# Exploring a nanobody interface with a phage Ryr domain protein

The starting design is a nanobody that sits against loops of its target, a ryanodine receptor Ryr domain-containing protein from unclassified Caudoviricetes.

Target: MISQKFLYLLAEACHEATKVISEQILSEEKKEWKLIDSATKARLINAVRRAIDDKVTDPAIAHANWVTDMEKDGWQFGDEFSEENKTHPCMVPYGELEVGQQTKDYIFLSILKPFYYL

Starting nanobody: EVQLVESGGGVVQPGGSLRLSCVASRIIFSLTMMAWYRQTPGNQRDWLATITTRGRTYYADSVKGRFTVSRDNAKNTVYLQMNSLRPEDTALYYCRDRKYDYWGQGTLVTVSS

Modelled complex:
């Protein structure tokens, strides 16, 4: 029973929290929420809704769902990130990710878990 | 102190095949994804293929269907089987360790008529 407006706020919170990890820990630059494109926002909002509806607790499942969503939008693995070519180096199975990248999935789920039983 | 050593390069006619090897030392090979790149003079390195620790493979569109990456964890070796070679495949070929981001020195492949 979470409103669409609140889903947007949760998606923004997840994005901004993982952006902090990317920039402070992983030395990756990420655009702030208001500057990312609408397709990326829609994917994260849908990911938030799915995680809450399914009460996802396993970060490997969250990551696999993200890979599936990216594939549906025409993204594929590439050794380098490219928005132009739609390639992303994290489109590998969860166990292949570096620990720092795996941490993003843990943070995503940690933000959402309090809302699983409302 | 990680060493990646490529071998198997050489001169081959168009339509021919070569198998490249890359032997890794001083890393835990079974825990790293491995990739192949190539470079022509004056250009950036082009990604070709990546193989995961459990053998899943990914290819650049330009080589999909012609090149096959494989690994033998017991020998700390990653391979690139190159078939249907063309003159534009002439390049210096590198392997890359994806965990620590080390590169080999390269092996030269020349495809000439």

Numbering runs sequentially along each chain, not by an antibody scheme. The binder's Trp47, Thr50 and Tyr58 gather around target Phe77, its CDR3 arginines pair with target Asp79 and Glu80, and CDR2 reaches target Glu96. All structures and changes in binding here are predictions rather than measurements.

Each variant is made from the best design so far. Mutated residues belong to the binder, and their contact partners to the target.

## 1. Thr50→Val

Thr50 rests against Phe77 and hydrogen-bonds to Asp79. What does valine do here?

Result: It is predicted to be harmful, and no reliable pose emerges. Valine's lack of a hydroxyl for Asp79 may matter.

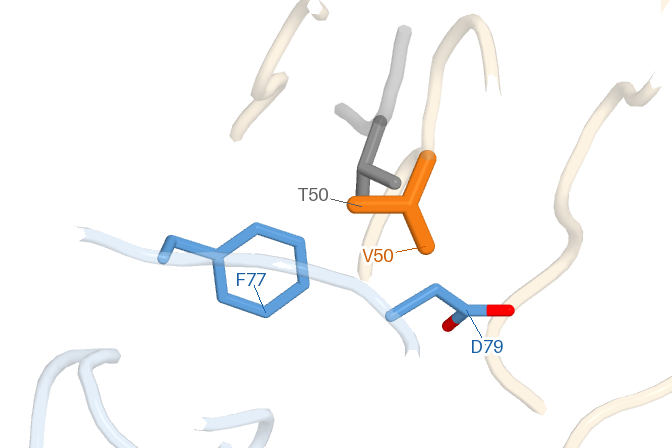
Thr50→Val beside Phe77 and Asp79, with the old side chain gray, the new one orange and target residues blue. Throughout, dashed lines are the polar contacts of just the one model drawn; the text follows the consensus of the predictions, so the two can differ.

## 2. Thr50→Gly and Arg54→Tyr

Thr50 touches Phe77 and Asp79, while Arg54's backbone hydrogen-bonds to Glu96. How do glycine and tyrosine compare?

Result: The variant is far inferior by the score, with an uncertain pose. Removing threonine's side chain may contribute, but the two effects are not separated.

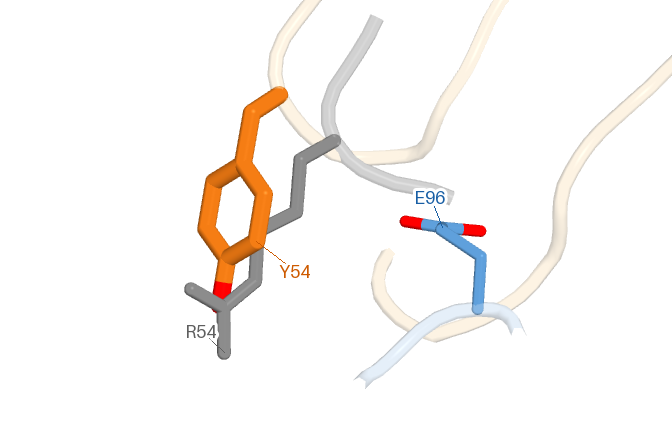
Arg54→Tyr beside target Glu96.

## 3. Arg54→Gly and Arg56→Thr

Arg54 meets Glu96 through its backbone, and Arg56 lies against Pro93. What if both shrink?

Result: The pair is predicted to be helpful and is carried forward. Gly54 only grazes Glu96, but Thr56 hydrogen-bonds to it. Binder Thr52 gains packing against Val92, and binder Tyr58 a hydrogen bond to Met91's backbone, suggesting that CDR2 settles closer.

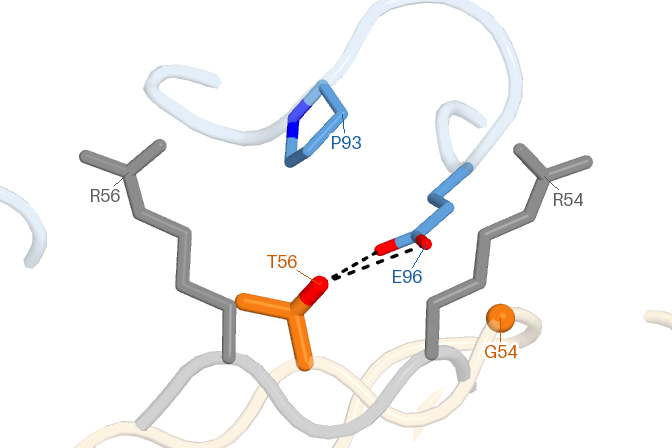
Arg54→Gly and Arg56→Thr with target Pro93 and Glu96.

## 4. Leu31→Pro and Tyr58→Ala

Leu31 brushes Glu98, while Tyr58 contacts Phe77, Val92 and Met91. What follows from replacing both?

Result: A much weaker binder is expected. The pose changes, leaving Pro31 without a steady partner and Ala58 just reaching Ile61. Losing the aromatic ring or constraining CDR1 could be responsible.

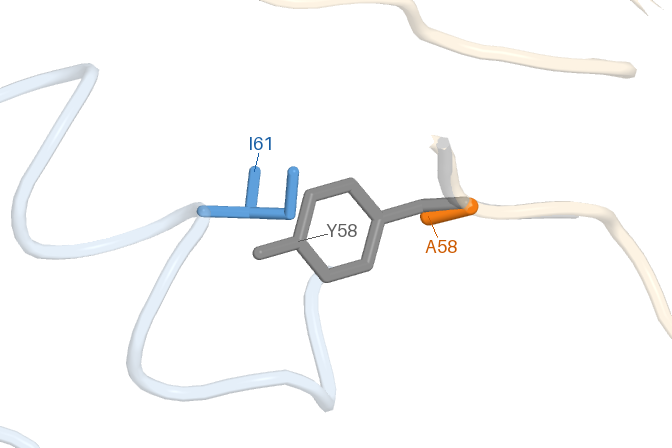
Tyr58→Ala near target Ile61, with the old binder overlaid on the new pose.

## 5. Thr50→Asn

Thr50 offers Asp79 a hydroxyl beside Phe77. How does an amide fare?

Result: Asparagine is inferior by the score. It keeps the Phe77 packing and the Asp79 hydrogen bond, so the contacts do not explain the loss.

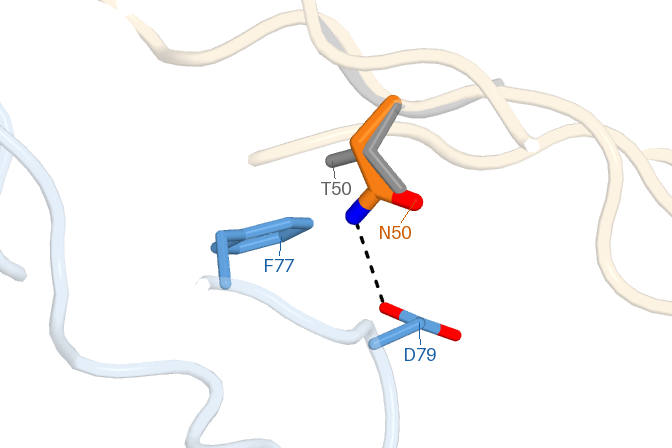
Thr50→Asn with target Phe77 and Asp79.

## 6. Tyr58→Met

Tyr58 lies against Phe77 and Val92 and hydrogen-bonds to Met91's backbone. What does methionine change?

Result: The mutation is predicted to be very harmful. Met58 retains both packing partners but loses the hydrogen bond, suggesting that tyrosine's hydroxyl, its rigid ring or both are important.

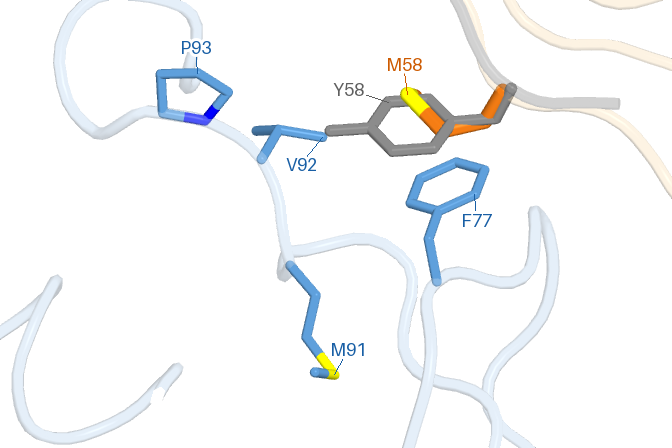
Tyr58→Met among target Phe77, Met91, Val92 and Pro93.

## 7. Met33→Leu and Arg96→Gly

Met33 lightly touches Pro89 and Val92, and Arg96 forms salt bridges with Asp79 and Glu80. How does this pair fare?

Result: It is far inferior by the score and cannot be placed reliably. Lost charge pairing is a plausible cause, though leucine may contribute.

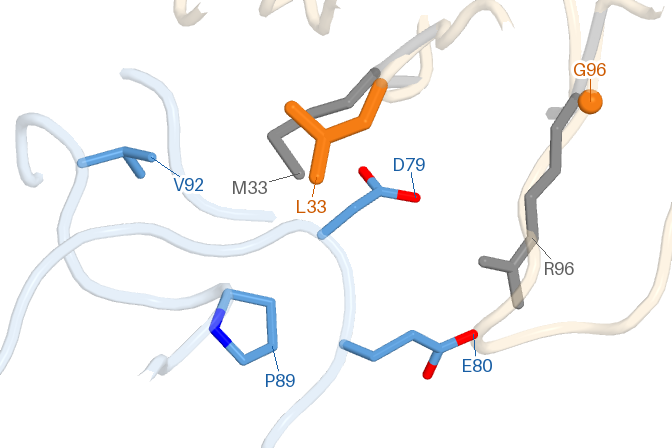
Met33→Leu and Arg96→Gly, overlaid on the earlier pose, with target Asp79, Glu80, Pro89 and Val92.

## 8. Gly55→Asp and Tyr58→Asn

Gly55 grazes Glu96, while Tyr58 spans Phe77, Met91 and Val92. What do these polar replacements do?

Result: The variant is expected to bind much more weakly, and its pose is unresolved. Aspartate may repel Glu96, and asparagine lacks tyrosine's broad packing surface.

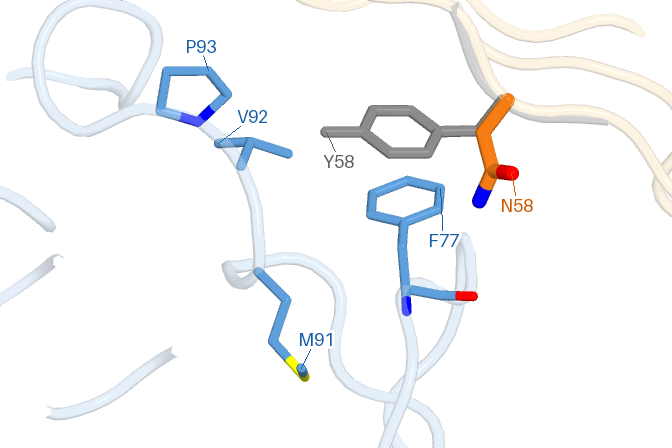
Tyr58→Asn, overlaid on the earlier pose, near target Phe77, Met91 and Val92.

## 9. Arg96→Lys and Arg98→Tyr

Both arginines form salt bridges with Asp79. Arg96 also pairs with Glu80, and Arg98 hydrogen-bonds to Asp79's backbone. What if both change?

Result: The combination is predicted to be very harmful, with no dependable pose. This acidic patch may prefer arginine's charged, forked tip.

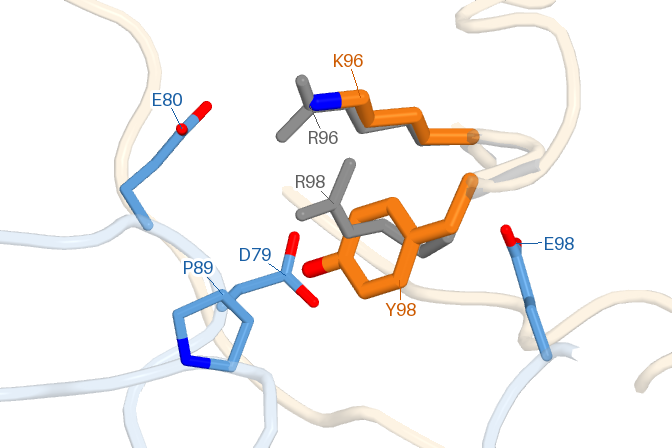
Arg96→Lys and Arg98→Tyr, overlaid on the earlier pose, near target Asp79 and Glu80.

## 10. Thr50→Lys and Lys99→Asn

Thr50 sits by Phe77 and Asp79, and Lys99 against Glu98. What happens when one gains a charge and the other loses it?

Result: By the score, the variant is far inferior, and its placement is uncertain. Lys50 may crowd its site, while Asn99 may give up attraction to Glu98.

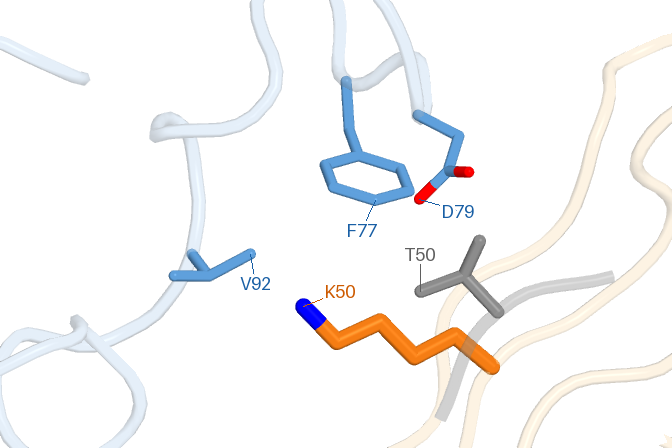
Thr50→Lys with target Phe77, Asp79 and Val92.

## 11. Thr50→Asn and Tyr58→Val

Both original residues touch Phe77, and they hydrogen-bond to Asp79 and Met91 respectively. How do these replacements compare?

Result: Much weaker binding is expected, with no clear pose. Asn50 alone costs less in variant 5, so replacing tyrosine probably adds to the damage.

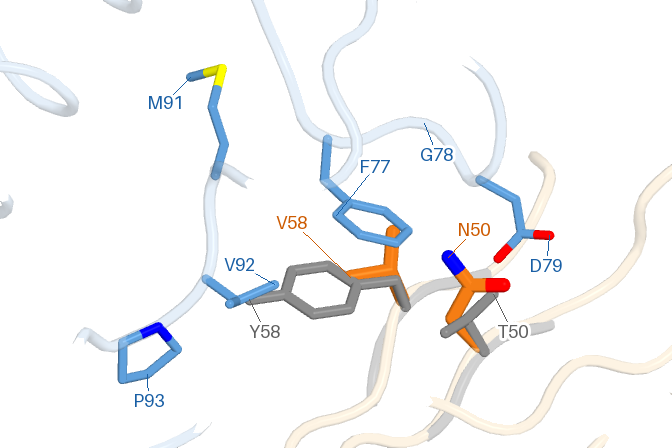
Thr50→Asn and Tyr58→Val, overlaid on the earlier pose, near target Phe77, Asp79, Met91 and Val92.

## 12. Thr52→Asn

Thr52 nestles against Val92 and Glu96, hydrogen-bonding to the latter. What does asparagine bring?

Result: It is predicted to be very harmful. Asn52 keeps only the Glu96 packing, and binder Thr56 and Tyr58 lose hydrogen bonds to Glu96 and Met91. Binder Trp47 gains contact with Gly78 and binder Thr53 new bonds to Glu96, apparently without compensating. Threonine's compact shape may position the loop.

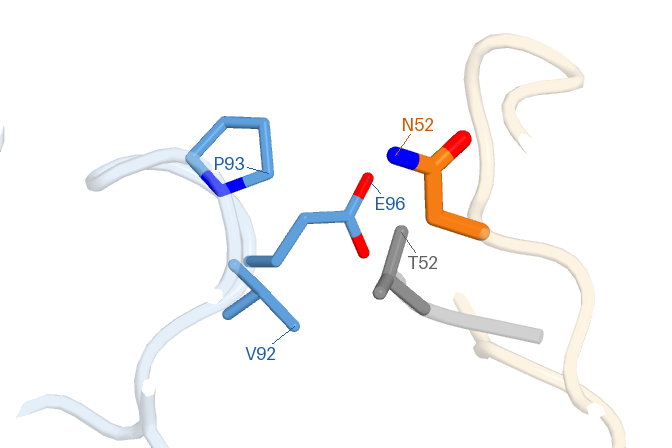
Thr52→Asn with target Val92, Pro93 and Glu96.

## 13. Thr53→Tyr and Arg98→Lys

Thr53 hydrogen-bonds to Glu96's backbone, while Arg98 holds Asp79. How do tyrosine and lysine fare?

Result: This variant is inferior by the score. Tyr53 leans on Glu96 and bonds to Leu97's backbone, and Lys98 preserves the Asp79 interactions, so the contacts offer no clear explanation.

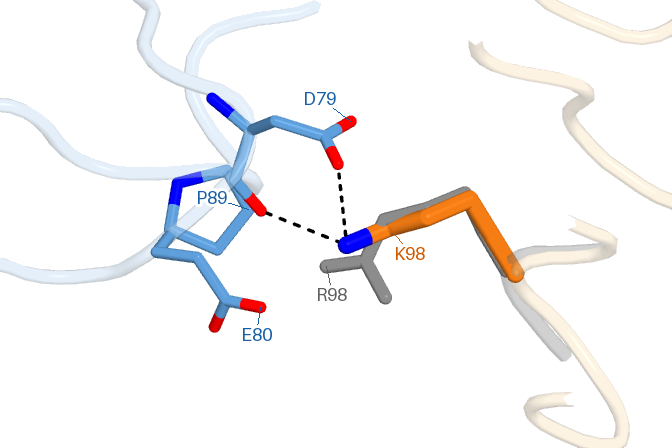
Arg98→Lys with target Asp79, Glu80 and Pro89.

## 14. Gly55→Val

Gly55 makes only glancing contact with Glu96. What does adding a side chain do?

Result: A stronger binder is expected, and this becomes the best design so far. Val55 still only grazes Glu96. However, binder Met33 gains packing and a hydrogen bond with Glu98, and binder Thr53 a backbone-to-backbone bond with Glu96. Valine may act indirectly by restricting the loop.

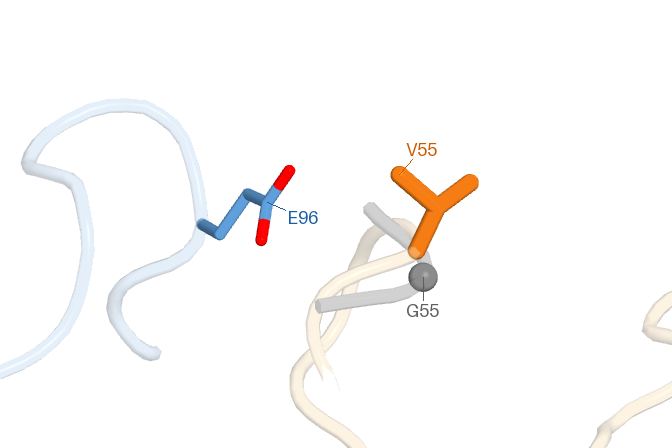
Gly55→Val beside target Glu96.

## 15. Leu31→Phe and Asp101→Lys

Leu31 now rests on Val99, while Asp101 has no consistent partner. What follows from a ring and a charge reversal?

Result: The variant is superior by the score, and both mutations are kept. Phe31 maintains the packing and adds a backbone-to-backbone hydrogen bond with Val99. Lys101 makes no lasting contact, though its charge may suit this acidic site. Either mutation could account for the gain.

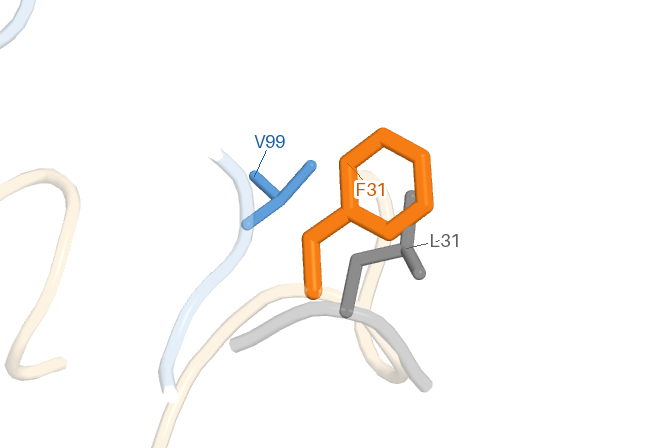
Leu31→Phe beside target Val99.

## 16. Phe31→Met and Arg98→Tyr

Phe31 engages Val99, while Arg98 touches Asp79, Pro89 and Glu98. How do methionine and tyrosine compare?

Result: Together they are predicted to be very harmful, leaving the pose in doubt. Variant 9 also contains Tyr98, which casts suspicion on it without isolating its effect.

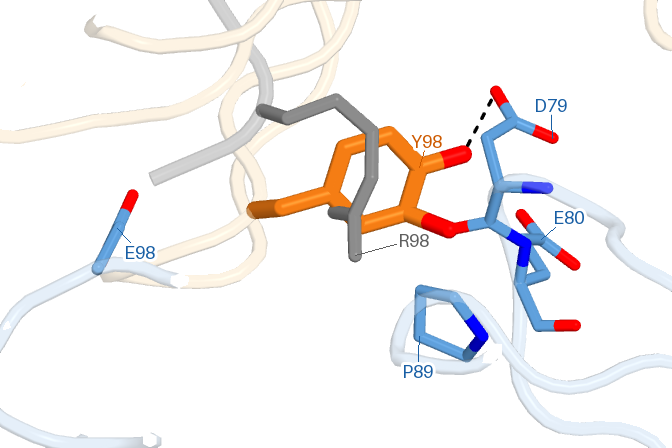
Arg98→Tyr among target Asp79, Glu80, Pro89 and Glu98.

## 17. Arg98→Ala

Arg98 hydrogen-bonds to Asp79's backbone and reaches Pro89 and Glu98. What if only a methyl side chain remains?

Result: A much weaker binder is expected. Ala98 merely brushes target Glu98, while binder Phe31 loses Val99 and binder Met33 loses Phe77. Arginine seems to support the interface beyond its own contacts.

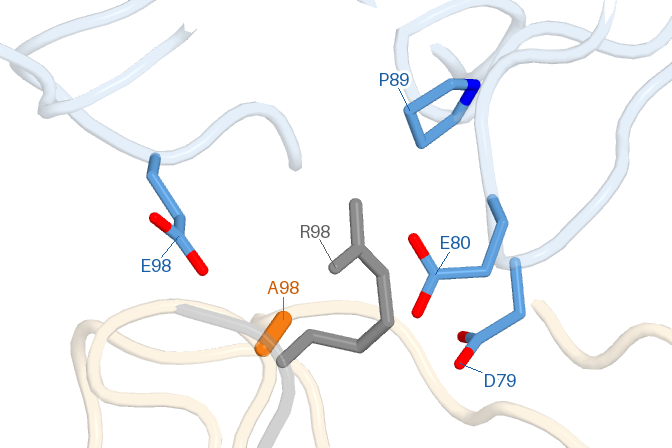
Arg98→Ala among target Asp79, Glu80, Pro89 and Glu98.

## 18. Thr53→Ser and Arg98→Asp

Thr53 bonds to Glu96's backbone and Arg98 to Asp79's, and both touch Glu98. What do serine and aspartate do?

Result: The pair is far inferior by the score, with no trustworthy pose. Repulsion between Asp98 and the target's acids is plausible, although serine's share is unknown.

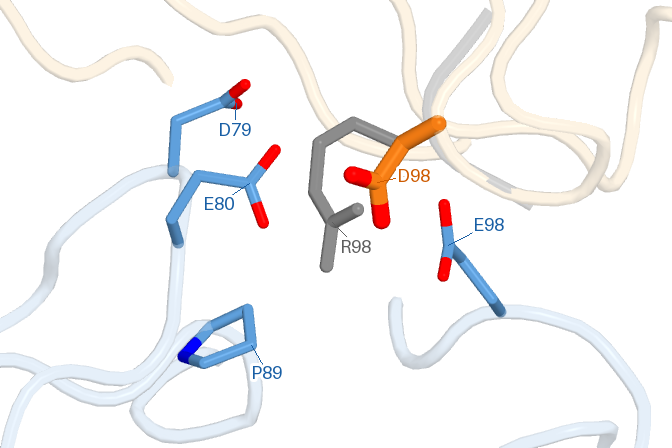
Arg98→Asp, overlaid on the earlier pose, among target Asp79, Glu80, Pro89 and Glu98.

## What does this target want from a binder?

Variant 15 is the best overall, far superior to the start by the score and with a confidently predicted interface. It carries Leu31→Phe, Arg54→Gly, Gly55→Val, Arg56→Thr and Asp101→Lys.

Final nanobody: EVQLVESGGGVVQPGGSLRLSCVASRIIFSFTMMAWYRQTPGNQRDWLATITTGVTTYYADSVKGRFTVSRDNAKNTVYLQMNSLRPEDTALYYCRDRKYKYWGQGTLVTVSS

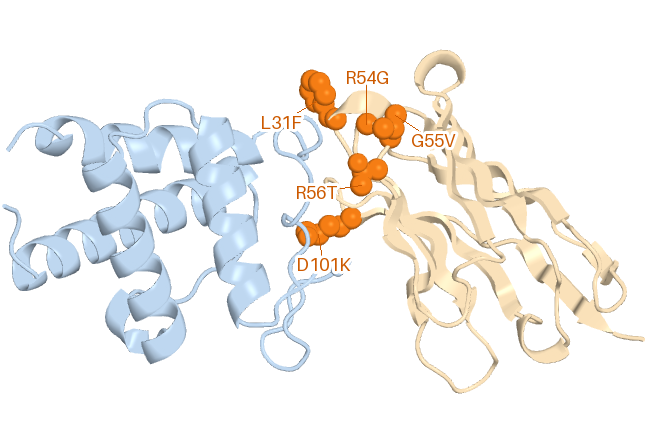
The final complex, with the target pale blue, the binder pale orange and side chains that differ from the start as orange spheres.

Around target Phe77 and Val92, the predictions favor side chains that combine packing with a hydroxyl: binder Tyr58, Thr50 and Thr52. At target Asp79 and Glu80 they favor binder Arg98 and probably Arg96, which is never changed alone. Binder Tyr37 and Trp47 also contact this region but remain untested.

Near target Glu96, the preferred CDR2 keeps Thr53, pairs Gly54 with Thr56 and has valine at 55. Binder Phe31, favored together with Lys101, lies against target Val99, while binder Met33 and Lys99 engage target Glu98.

The predictions argue against replacing Thr50, Thr52 or Tyr58, even with side chains that preserve some contacts, and against truncating Arg98. Less directly, they discourage placing acidic residues beside the target's acidic loops.